Stepwise changes to an antibody against the KH-like domain of Der

The surface covered by this antibody Fv spans a helix, the strands beside it and nearby loops on the KH-like domain of the GTPase Der from Stenotrophomonas maltophilia. It mixes acidic, basic and aromatic side chains. Every structure and every verdict on binding below was computed, and none was measured.

Target sequence: KTFTTSEVNKALEVAYETNPPPTIRGHVSKLRYVHPAGANPPTFIVHGTRLKELQESYKRYLENFFRKRFKLIGTPVSFIFREGT

Starting antibody: VH: QVQLVQSGAEVKKPGASVKVSCKASGYTKGSYEIHWVRQAPGQGLEWMGYIDMIDDDIKYAQNFQDRVTMTRDTSISTAYMELSRLRSDDTAVYYCARSRSRGSYGGFAYWGQGTTVTVSS VL: DIVMSQSPSSLSASVGDRVTITCKSSQSLSDSEMDMSFLAWYQQKPGKSPKLLIYWASKLQSGVPDRFSGSGSGTDFTLTISSLQPEDFATYYCQQDFEGITFGQGTKLEIK

The two are predicted to dock like this:
């Protein structure tokens, strides 16, 4: 299955609005945008700031949210986090 | 529903400073940026910078970097923009604005009503 | 900085006309792997705040009539009003938020 950048950004938007990343040491991770980057496994690249501080539990939240949203239950998905300036 | 309400009109002399406030209400869960955009009479829109309402993330447009200070008071969900050393060409309507979503870029869906600042001798 | 150039600067049109306004950026508003551009369109009436019409180049903002549409990619973008209504006479701005934030200079749409 292939994904458009628009639909994955909509999914990220909904995931973030439902459960935004927690504050870590007085700072908040920002998930700016996302795009698809591969299909085997389905891979999503998230761009933003302060992404090294994201807790593993939040990364699993995003994985589960996307798995449910895109009907990939039982399929491993991969997220790659890239920091911008 | 998100709403941005700004402080009232100001009349200033050249060399003075002005501080405009922008109070956000409606939805405050998580981090968001308040952007400042100004519009001189009969002119287009000019971005001035942003401040994050929770984080220490502030960015100023290059043209304003030496004269603008953006601050916030998180207890009352209010952002402030202060412009110093005012000149007559700083006469403009100053807007605060917020993106349509906290979690992605996608334009400014929420705008304050604007604050008219008049700089005259 | 990414420069945004709109054309025309102004135009006159009649109710019912199809109107197009173009916006050109000095560099691409997306990464090469994306099928989406970080381009927004706004409507502004005298004395009022801008109103978001279109985001991500082609997505209609909630509450905006579907006679408004956006298209384009890369550096070339178009706002179209399919059948002009009396309330559509306003100034229109494009805006990029891919790298920093810049606005086009505006297009004034007047009644003929």
């Amino acid at each position: 299955k292939t994904f458009t950048t628009s639909e994955v950004n909509k999914a990220l938007e909904v995931a973030y609005e439902t459960n935004p990343p927690p504050t870590i040491r007085g700072h908040v991770s920002k998930l700016r945008y996302v795009h698809p980057a591969g299909a085997n496994p389905p891979t999503f690249i998230v761009h933003g700031t302060r992404l090294k501080e994201l807790q593993e539990s939040y990364k699993r939240y995003l994985e589960n949210f996307f798995r449910k949203r895109f009907k990939l239950i039982g399929t491993p998905v991969s997220f790659i986090f890239r920091e911008g300036t | 529903q998100v709403q941005l309400v700004q402080s009232g009109a100001e009349v200033k002399k050249p060399g003075a400073s002005v501080k405009v406030s922008c109070k956000a209400s409606g939805y405050t869960k998580g981090s968001y940026e308040i952007h400042w955009v100004r519009q001189a009479p009969g002119q287009g829109l000019e971005w001035m910078g942003y401040i994050d309402m929770i984080d220490d993330d502030i960015k100023y447009a290059q043209n304003f970097q030496d004269r603008v200070t953006m601050t916030r008071d998180t207890s009352i969900s209010t952002a402030y923009m202060e412009l110093s050393r005012l000149r007559s060409d700083d006469t403009a309507v100053y807007y605060c604005a917020r993106s349509r979503s906290r979690g992605s870029y996608g334009g400014f869906a929420y705008w304050g009503q604007g604050t008219t600042v008049t700089v005259s001798s | 900085d990414i420069v945004m150039s709109q054309s025309p600067s102004s135009l006159s049109a009649s109710v019912g006309d199809r109107v197009t306004i173009t916006c050109k950026s000095s560099q691409s508003l997306s990464d090469s792997e994306m099928d989406m551009s970080f381009l927004a369109w706004y409507q502004q009436k005298p004395g009022k705040s801008p109103k978001l019409l279109i985001y991500w180049a082609s997505k209609l903002q909630s509450g905006v009539p579907d006679r408004f549409s956006g298209s384009g990619s890369g550096t070339d973008f178009t706002l179209t009003i399919s059948s002009l209504q009396p309330e559509d006479f306003a100034t229109y701005y494009c805006q990029q938020d891919f790298e920093g934030i810049t606005f086009g200079q505006g297009t004034k749409l007047e009644i003929k």

Residues are numbered sequentially along each chain, without an antibody numbering scheme. In the starting model, heavy-chain Glu33, Asp52, Asp55 and Asp57 faced a basic patch formed by target Lys30, Arg32 and Arg50. Heavy-chain CDR-H3 lay against the target helix around Glu13, Tyr16 and Glu17, while light-chain CDR-L1 covered target Thr5, Ser6, Tyr33 and His35. Each step was made on the best design so far and compared with it, and mutations were carried forward only where stated.

The first step, heavy-chain p.Asp52Trp + light-chain p.Met34Ile, came out far behind in the prediction. Heavy-chain Asp52 had formed a salt bridge with target Lys30, and light-chain Met34 had rested against target Tyr33 and His35. The variant could not be placed reliably on the target, so its contacts are unknown. Replacing a charge partner with a bulky ring is a plausible cause, but the effects of the two mutations could not be separated.

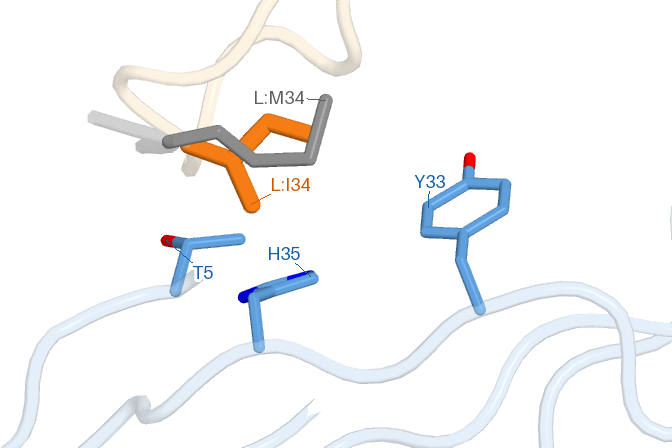
Light-chain p.Met34Ile is shown with the old side chain in gray, the new one in orange, and target Thr5, Tyr33 and His35 in blue. In every panel, a dashed line is a polar contact in that particular model; the discussion ignores those that don't recur across predictions.

With heavy-chain p.Gly103Met + light-chain p.Met36Asn, predicted binding was about the same. Heavy-chain Gly103 had only grazed target Leu31 and Arg32, whereas methionine reached target Leu12, Glu13, Tyr16 and Arg32. Light-chain Asn36 stayed against target Thr5 but gave up Ser6, and heavy-chain Asp55 lost its packing against target His27. Gains and losses may have cancelled, and the starting design was retained.

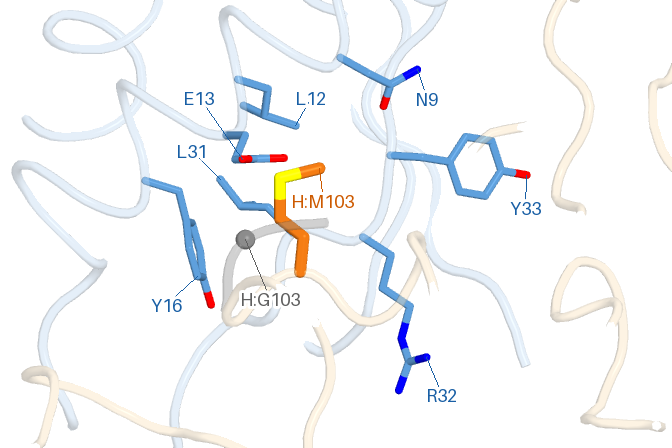
Heavy-chain p.Gly103Met is shown among target Leu12, Glu13, Tyr16, Leu31 and Arg32.

Heavy-chain p.Tyr50Arg + light-chain p.Asp35Tyr was predicted to bind more weakly. Heavy-chain Tyr50 had lain at the edge of target Lys30 and Arg32, and arginine found no lasting contact there, perhaps because it brought positive charge to a basic patch. Light-chain position 35 exchanged hydrogen bonding with target Thr5 for packing against target His35, and light-chain Asp31 lost its hydrogen bond to target Tyr33. Either mutation could have been responsible.

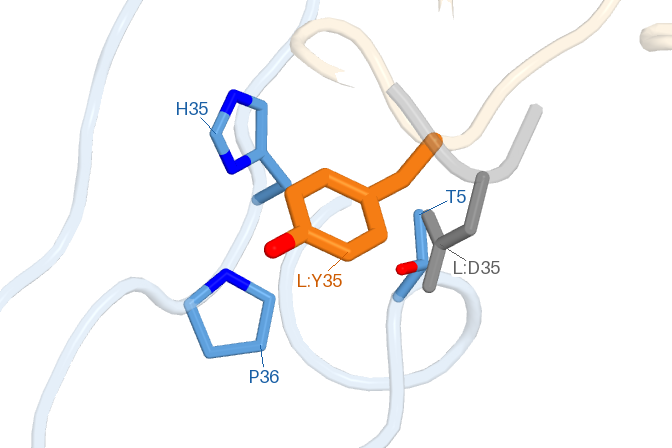
Light-chain p.Asp35Tyr is shown near target Thr5, His35 and Pro36, with the old binder laid onto the new pose.

Next came heavy-chain p.Ser101Lys + light-chain p.Met36Gln, for which predicted binding was weaker. Heavy-chain Ser101 had sat against target Glu13 and donated a hydrogen bond to target Glu17, while light-chain Met36 had covered target Thr5 and Ser6. A lysine might seem well suited to those glutamates, but the model gave no dependable arrangement in which to check such a pairing.

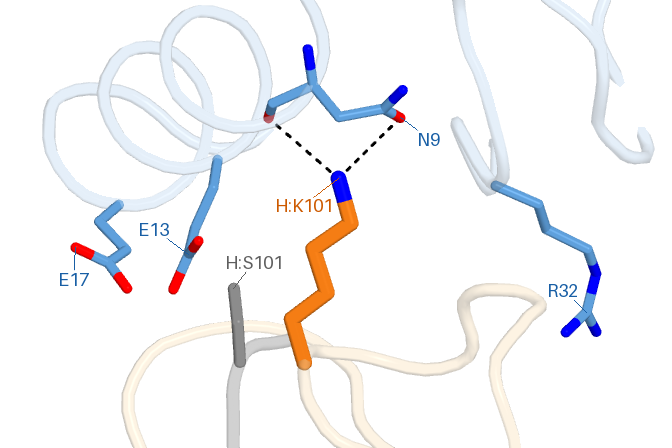
Heavy-chain p.Ser101Lys appears with target Asn9, Glu13, Glu17 and Arg32.

Heavy-chain p.Asp52Trp + light-chain p.Lys59His fell far behind in the prediction. Again no trustworthy complex emerged. Light-chain Lys59 had made only glancing contact with target Ser6, whereas heavy-chain Asp52 had paired with target Lys30. Both variants carrying Trp52 fared very poorly, which casts suspicion on that mutation, although it was never tested alone.

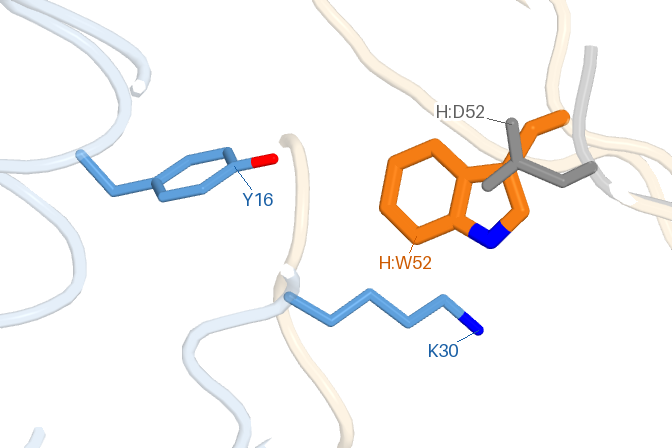
Heavy-chain p.Asp52Trp is shown beside target Tyr16 and Lys30.

Heavy-chain p.Gly103Thr came out ahead in the prediction and became the best design so far. Where glycine had hardly reached the target, threonine nestled against target Leu12, Tyr16 and Leu31. The backbones of heavy-chain Thr103 and Ser104 both hydrogen-bonded to the backbone of target Arg32. Farther away, light-chain Tyr55 gained a hydrogen bond to target Lys10, while heavy-chain Asp55 lost one to target His27.

Threonine is short and branched, and it favors an extended backbone, so it may have filled this hollow while aligning the loop with the target strand. Methionine had also added packing here, but without the backbone pairing and in the company of another mutation.

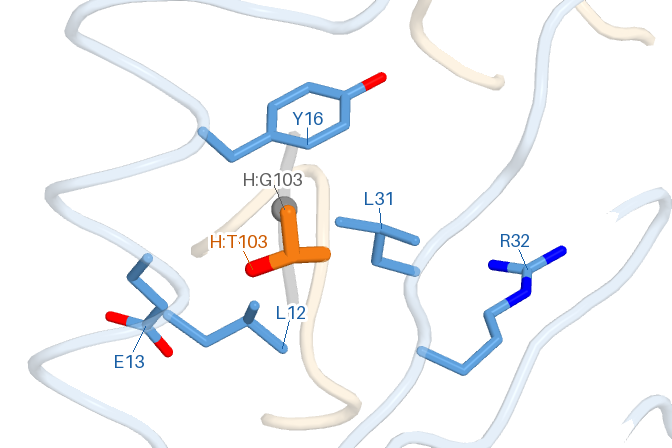
Heavy-chain p.Gly103Thr is shown among target Leu12, Glu13, Tyr16, Leu31 and Arg32.

On that background, heavy-chain p.Ser101Lys + light-chain p.Glu33Thr gave weaker predicted binding. The lysine lay against target Glu13, as serine had, and formed no salt bridge. Light-chain Glu33 had leaned on target His35 and paired with target Arg82, but threonine merely brushed His35. Heavy-chain Thr103 also lost touch with target Leu12. A reasonable reading is that a charge pair was given up with none gained, though neither mutation was isolated.

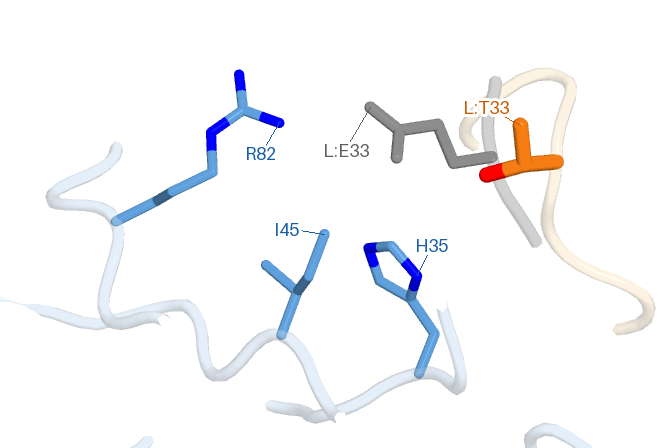
Light-chain p.Glu33Thr appears with target His35, Ile45 and Arg82.

The variant with light-chain p.Tyr55Met was predicted to bind far more weakly. This framework tyrosine had hydrogen-bonded to target Lys10, and the variant had no reliable placement. Methionine lacks both the hydroxyl and the ring, so the cost may have included support for the neighboring loops as well as the direct contact.

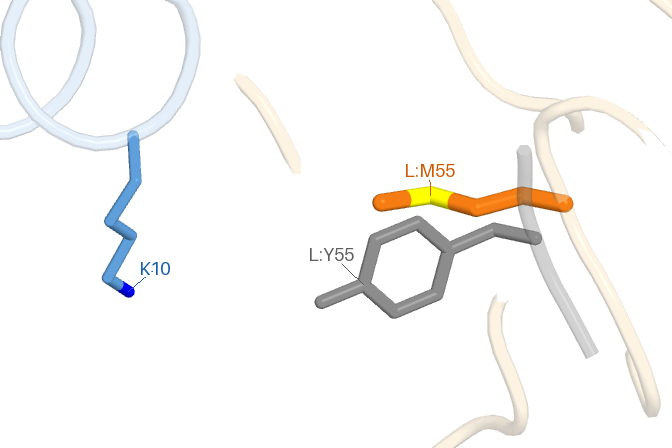
Light-chain p.Tyr55Met is shown next to target Lys10.

Heavy-chain p.Ser104Asp left predicted binding much weaker. The serine had fitted against target Glu13, hydrogen-bonding to it and to target Asn9, while its backbone paired with target Arg32. The new complex was too uncertain to read. Aspartate would put a negative charge right beside target Glu13 and remove a hydrogen-bond donor, which probably explains the result.

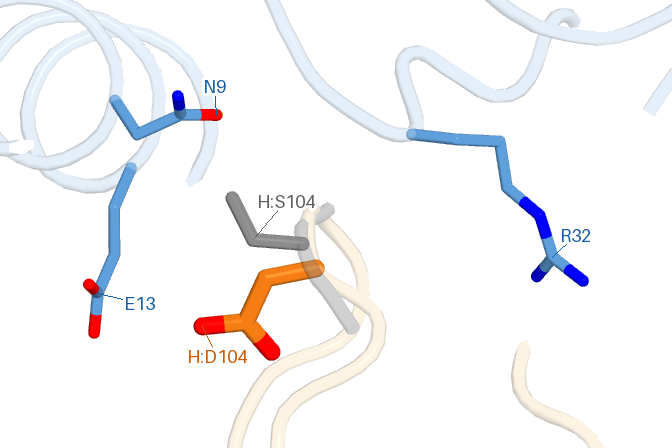
Heavy-chain p.Ser104Asp is shown with target Asn9, Glu13 and Arg32.

The step combining heavy-chain p.Asp55Leu + light-chain p.Glu33Asn came out behind in the prediction. Leucine kept contact with target His27 and Val28 and added Lys30, but it could not replace the aspartate's salt bridge to target Arg50. Light-chain Asn33 lost the salt bridge to target Arg82 and only skimmed target His35 and Pro36. As with threonine at that position, losing the light-chain acid may have mattered, but the pairing leaves this open.

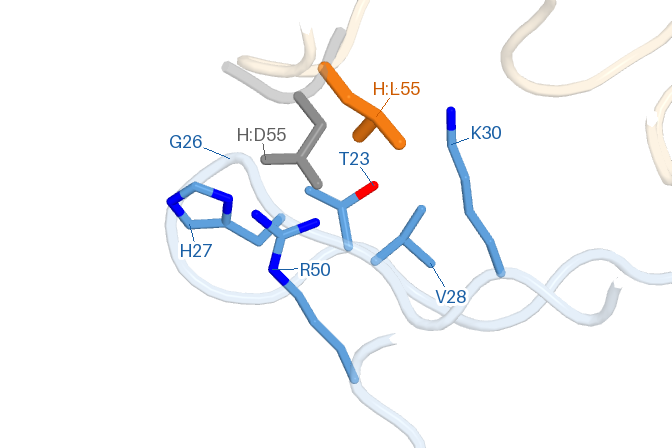
Heavy-chain p.Asp55Leu appears near target His27, Val28, Lys30 and Arg50.

Predicted binding was weaker after light-chain p.Asp35Glu. Aspartate had hydrogen-bonded to target Thr5, whereas glutamate scarcely met target Thr4 and Thr5, and light-chain Phe98 came away from target Tyr33. Because the charge was unchanged, side-chain length seems to matter here. The earlier tyrosine at this position had also lost the bond to Thr5.

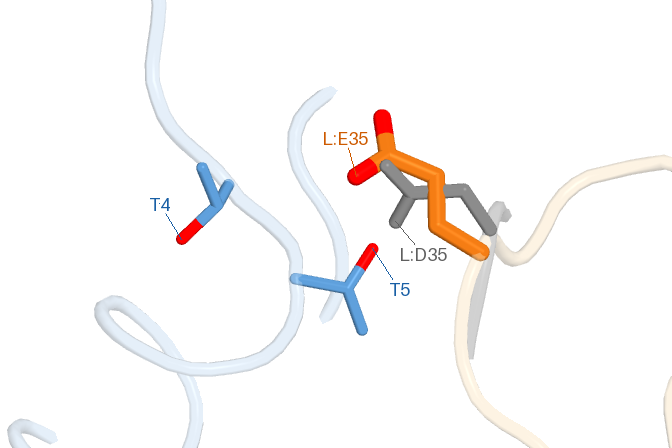
Light-chain p.Asp35Glu is shown beside target Thr4 and Thr5.

Light-chain p.Asp31Ile was predicted to bind more weakly. Isoleucine still lay against target Tyr33 but could not hydrogen-bond to it as aspartate had. The salt bridge from light-chain Glu33 to target Arg82 disappeared too, along with packing of light-chain Trp56 on target Lys10 and light-chain Phe98 on target Tyr33. The aspartate may therefore help position the surrounding light-chain surface.

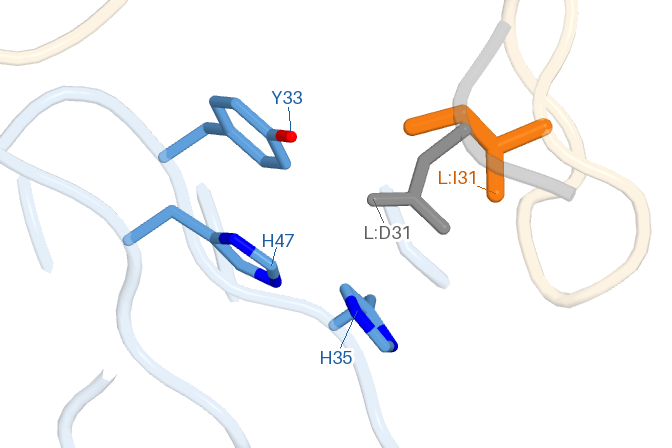
Light-chain p.Asp31Ile is shown with target Tyr33, His35 and His47.

With light-chain p.Lys59Glu, the antibody was predicted to bind more tightly, and the mutation joined heavy-chain Thr103 in the best design so far. This CDR-L2 position kept its hydrogen bond to target Ser6 and gained a salt bridge to target Lys10. Heavy-chain Arg100 also ceased to sit close to that lysine, so better charge matching is the likely reason. Light-chain Tyr55 lost its hydrogen bond to target Lys10, suggesting that this particular bond was dispensable once the lysine had another partner.

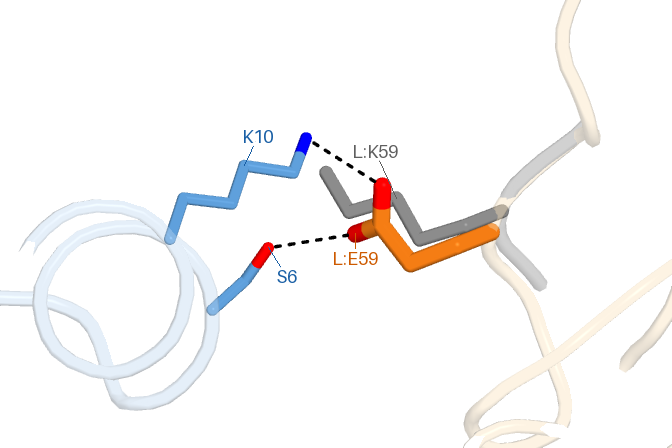
Light-chain p.Lys59Glu appears with target Ser6 and Lys10.

Heavy-chain p.Tyr27Leu + light-chain p.Glu59Asp came out level in the prediction and was not kept. Neither residue at heavy-chain position 27 held a steady contact with the target. Light-chain Asp59 reproduced the hydrogen bond to target Ser6 and the salt bridge to target Lys10, so charge appears to matter more than length at this site. Heavy-chain Asp55 lost its pairing with target Arg50 without an evident net cost.

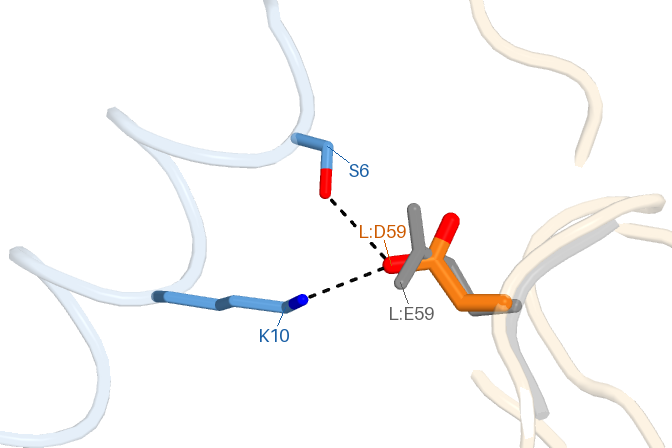
Light-chain p.Glu59Asp is shown beside target Ser6 and Lys10.

For heavy-chain p.Ile58Thr + p.Arg102Asn, predicted binding was stronger, and both mutations were carried forward. Position 58 had no consistent target contact before or after. Asn102 stayed against target Tyr16 but gave up the arginine's salt bridge to target Glu17. Elsewhere, light-chain Met36 reached target Asn9 and light-chain Phe98 returned to target Tyr33, while heavy-chain Asp57 lost its salt bridge to target Lys30. These contacts do not clearly explain the gain, and neither mutation can be credited alone.

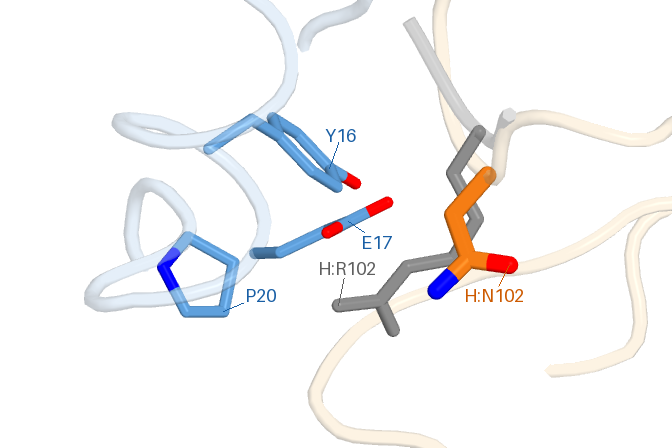
Heavy-chain p.Arg102Asn is shown with target Tyr16, Glu17 and Pro20.

Heavy-chain p.Lys29Thr left predicted binding essentially unchanged, so lysine stayed. Both side chains rested on target Pro20, but only lysine hydrogen-bonded to the backbone of target Thr18. That bond, made from CDR-H1, apparently contributed little.

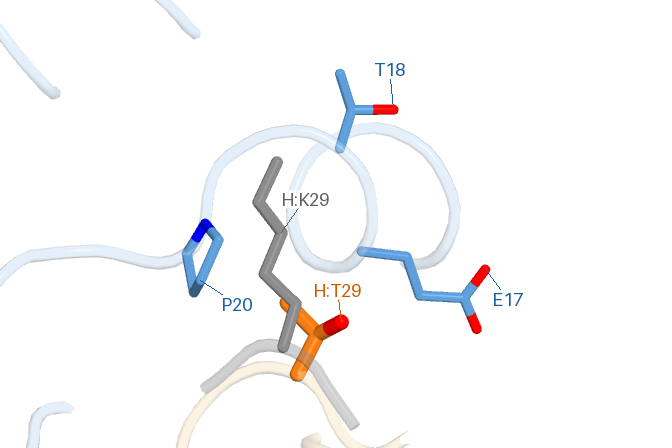
Heavy-chain p.Lys29Thr appears near target Glu17, Thr18 and Pro20.

The prediction put heavy-chain p.Tyr105Met on a par with the best design so far, and it was not adopted. Methionine covered target Arg32 and Tyr33 just as tyrosine had. The position seems to need a sizeable packing surface, which does not have to be aromatic.

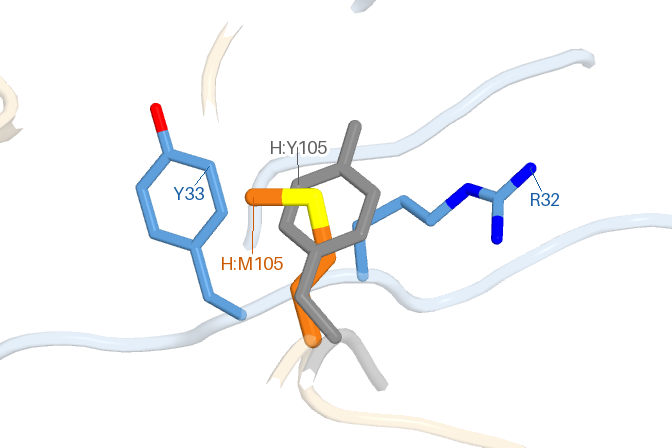
Heavy-chain p.Tyr105Met is shown with target Arg32 and Tyr33.

Heavy-chain p.Ser104Gly came out behind in the prediction. The serine's hydrogen bond and packing with target Glu13 vanished, leaving only a faint contact with target Arg32. Neighboring heavy-chain Thr103 shifted its packing from target Tyr16 toward Glu13 and Arg32. Taken with the aspartate result, this suggests that position 104 needs a small, neutral hydrogen-bond donor, and glycine may also have loosened the loop.

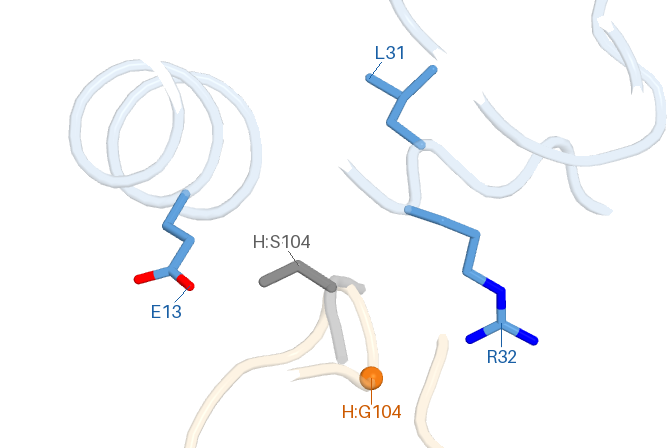
Heavy-chain p.Ser104Gly is shown among target Glu13, Leu31 and Arg32.

The best design overall carried heavy-chain p.Ile58Thr + p.Arg102Asn + p.Gly103Thr and light-chain p.Lys59Glu. It came out far ahead of the starting antibody in the prediction, and its interface was modelled with confidence.

Final antibody: VH: QVQLVQSGAEVKKPGASVKVSCKASGYTKGSYEIHWVRQAPGQGLEWMGYIDMIDDDTKYAQNFQDRVTMTRDTSISTAYMELSRLRSDDTAVYYCARSRSNTSYGGFAYWGQGTTVTVSS VL: DIVMSQSPSSLSASVGDRVTITCKSSQSLSDSEMDMSFLAWYQQKPGKSPKLLIYWASELQSGVPDRFSGSGSGTDFTLTISSLQPEDFATYYCQQDFEGITFGQGTKLEIK

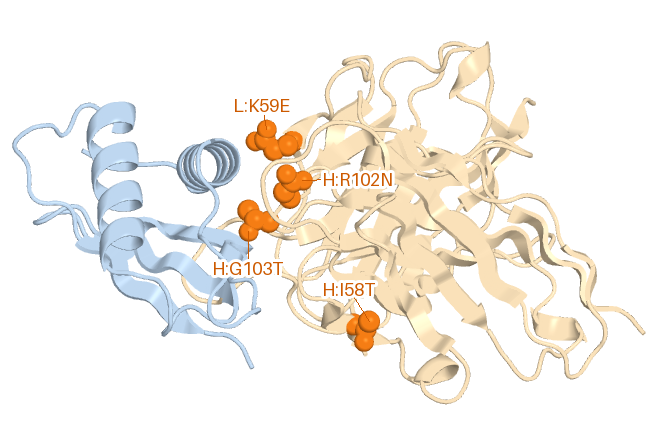
The whole final complex is shown with the target in pale blue, the binder in pale orange and the side chains that differ from the start as orange spheres.

Against this target, the predictions favor a CDR-H3 that fits closely between helix and strand. Heavy-chain Thr103 supplies compact packing against target Tyr16 and Leu31 along with a backbone hydrogen bond to target Arg32, and heavy-chain Ser104 supplies a small donor for target Glu13. Heavy-chain position 105 accepts tyrosine or methionine over target Arg32 and Tyr33. Asparagine suits heavy-chain position 102, at least alongside heavy-chain Thr58.

Around that center, the predictions favor acids facing the target's bases: glutamate or aspartate at light-chain position 59 for target Lys10, and probably heavy-chain Asp52 for target Lys30 and light-chain Glu33 for target Arg82. They also favor short aspartates at light-chain positions 31 and 35 to hydrogen-bond with target Tyr33 and Thr5, and tyrosine at light-chain framework position 55. The changes to avoid are an acid or glycine at heavy-chain position 104, a hydrophobic replacement for light-chain Asp31, a longer one for light-chain Asp35, and methionine in place of light-chain Tyr55. On the evidence of paired mutations only, tryptophan at heavy-chain position 52 and lysine at heavy-chain position 101 are disfavored as well.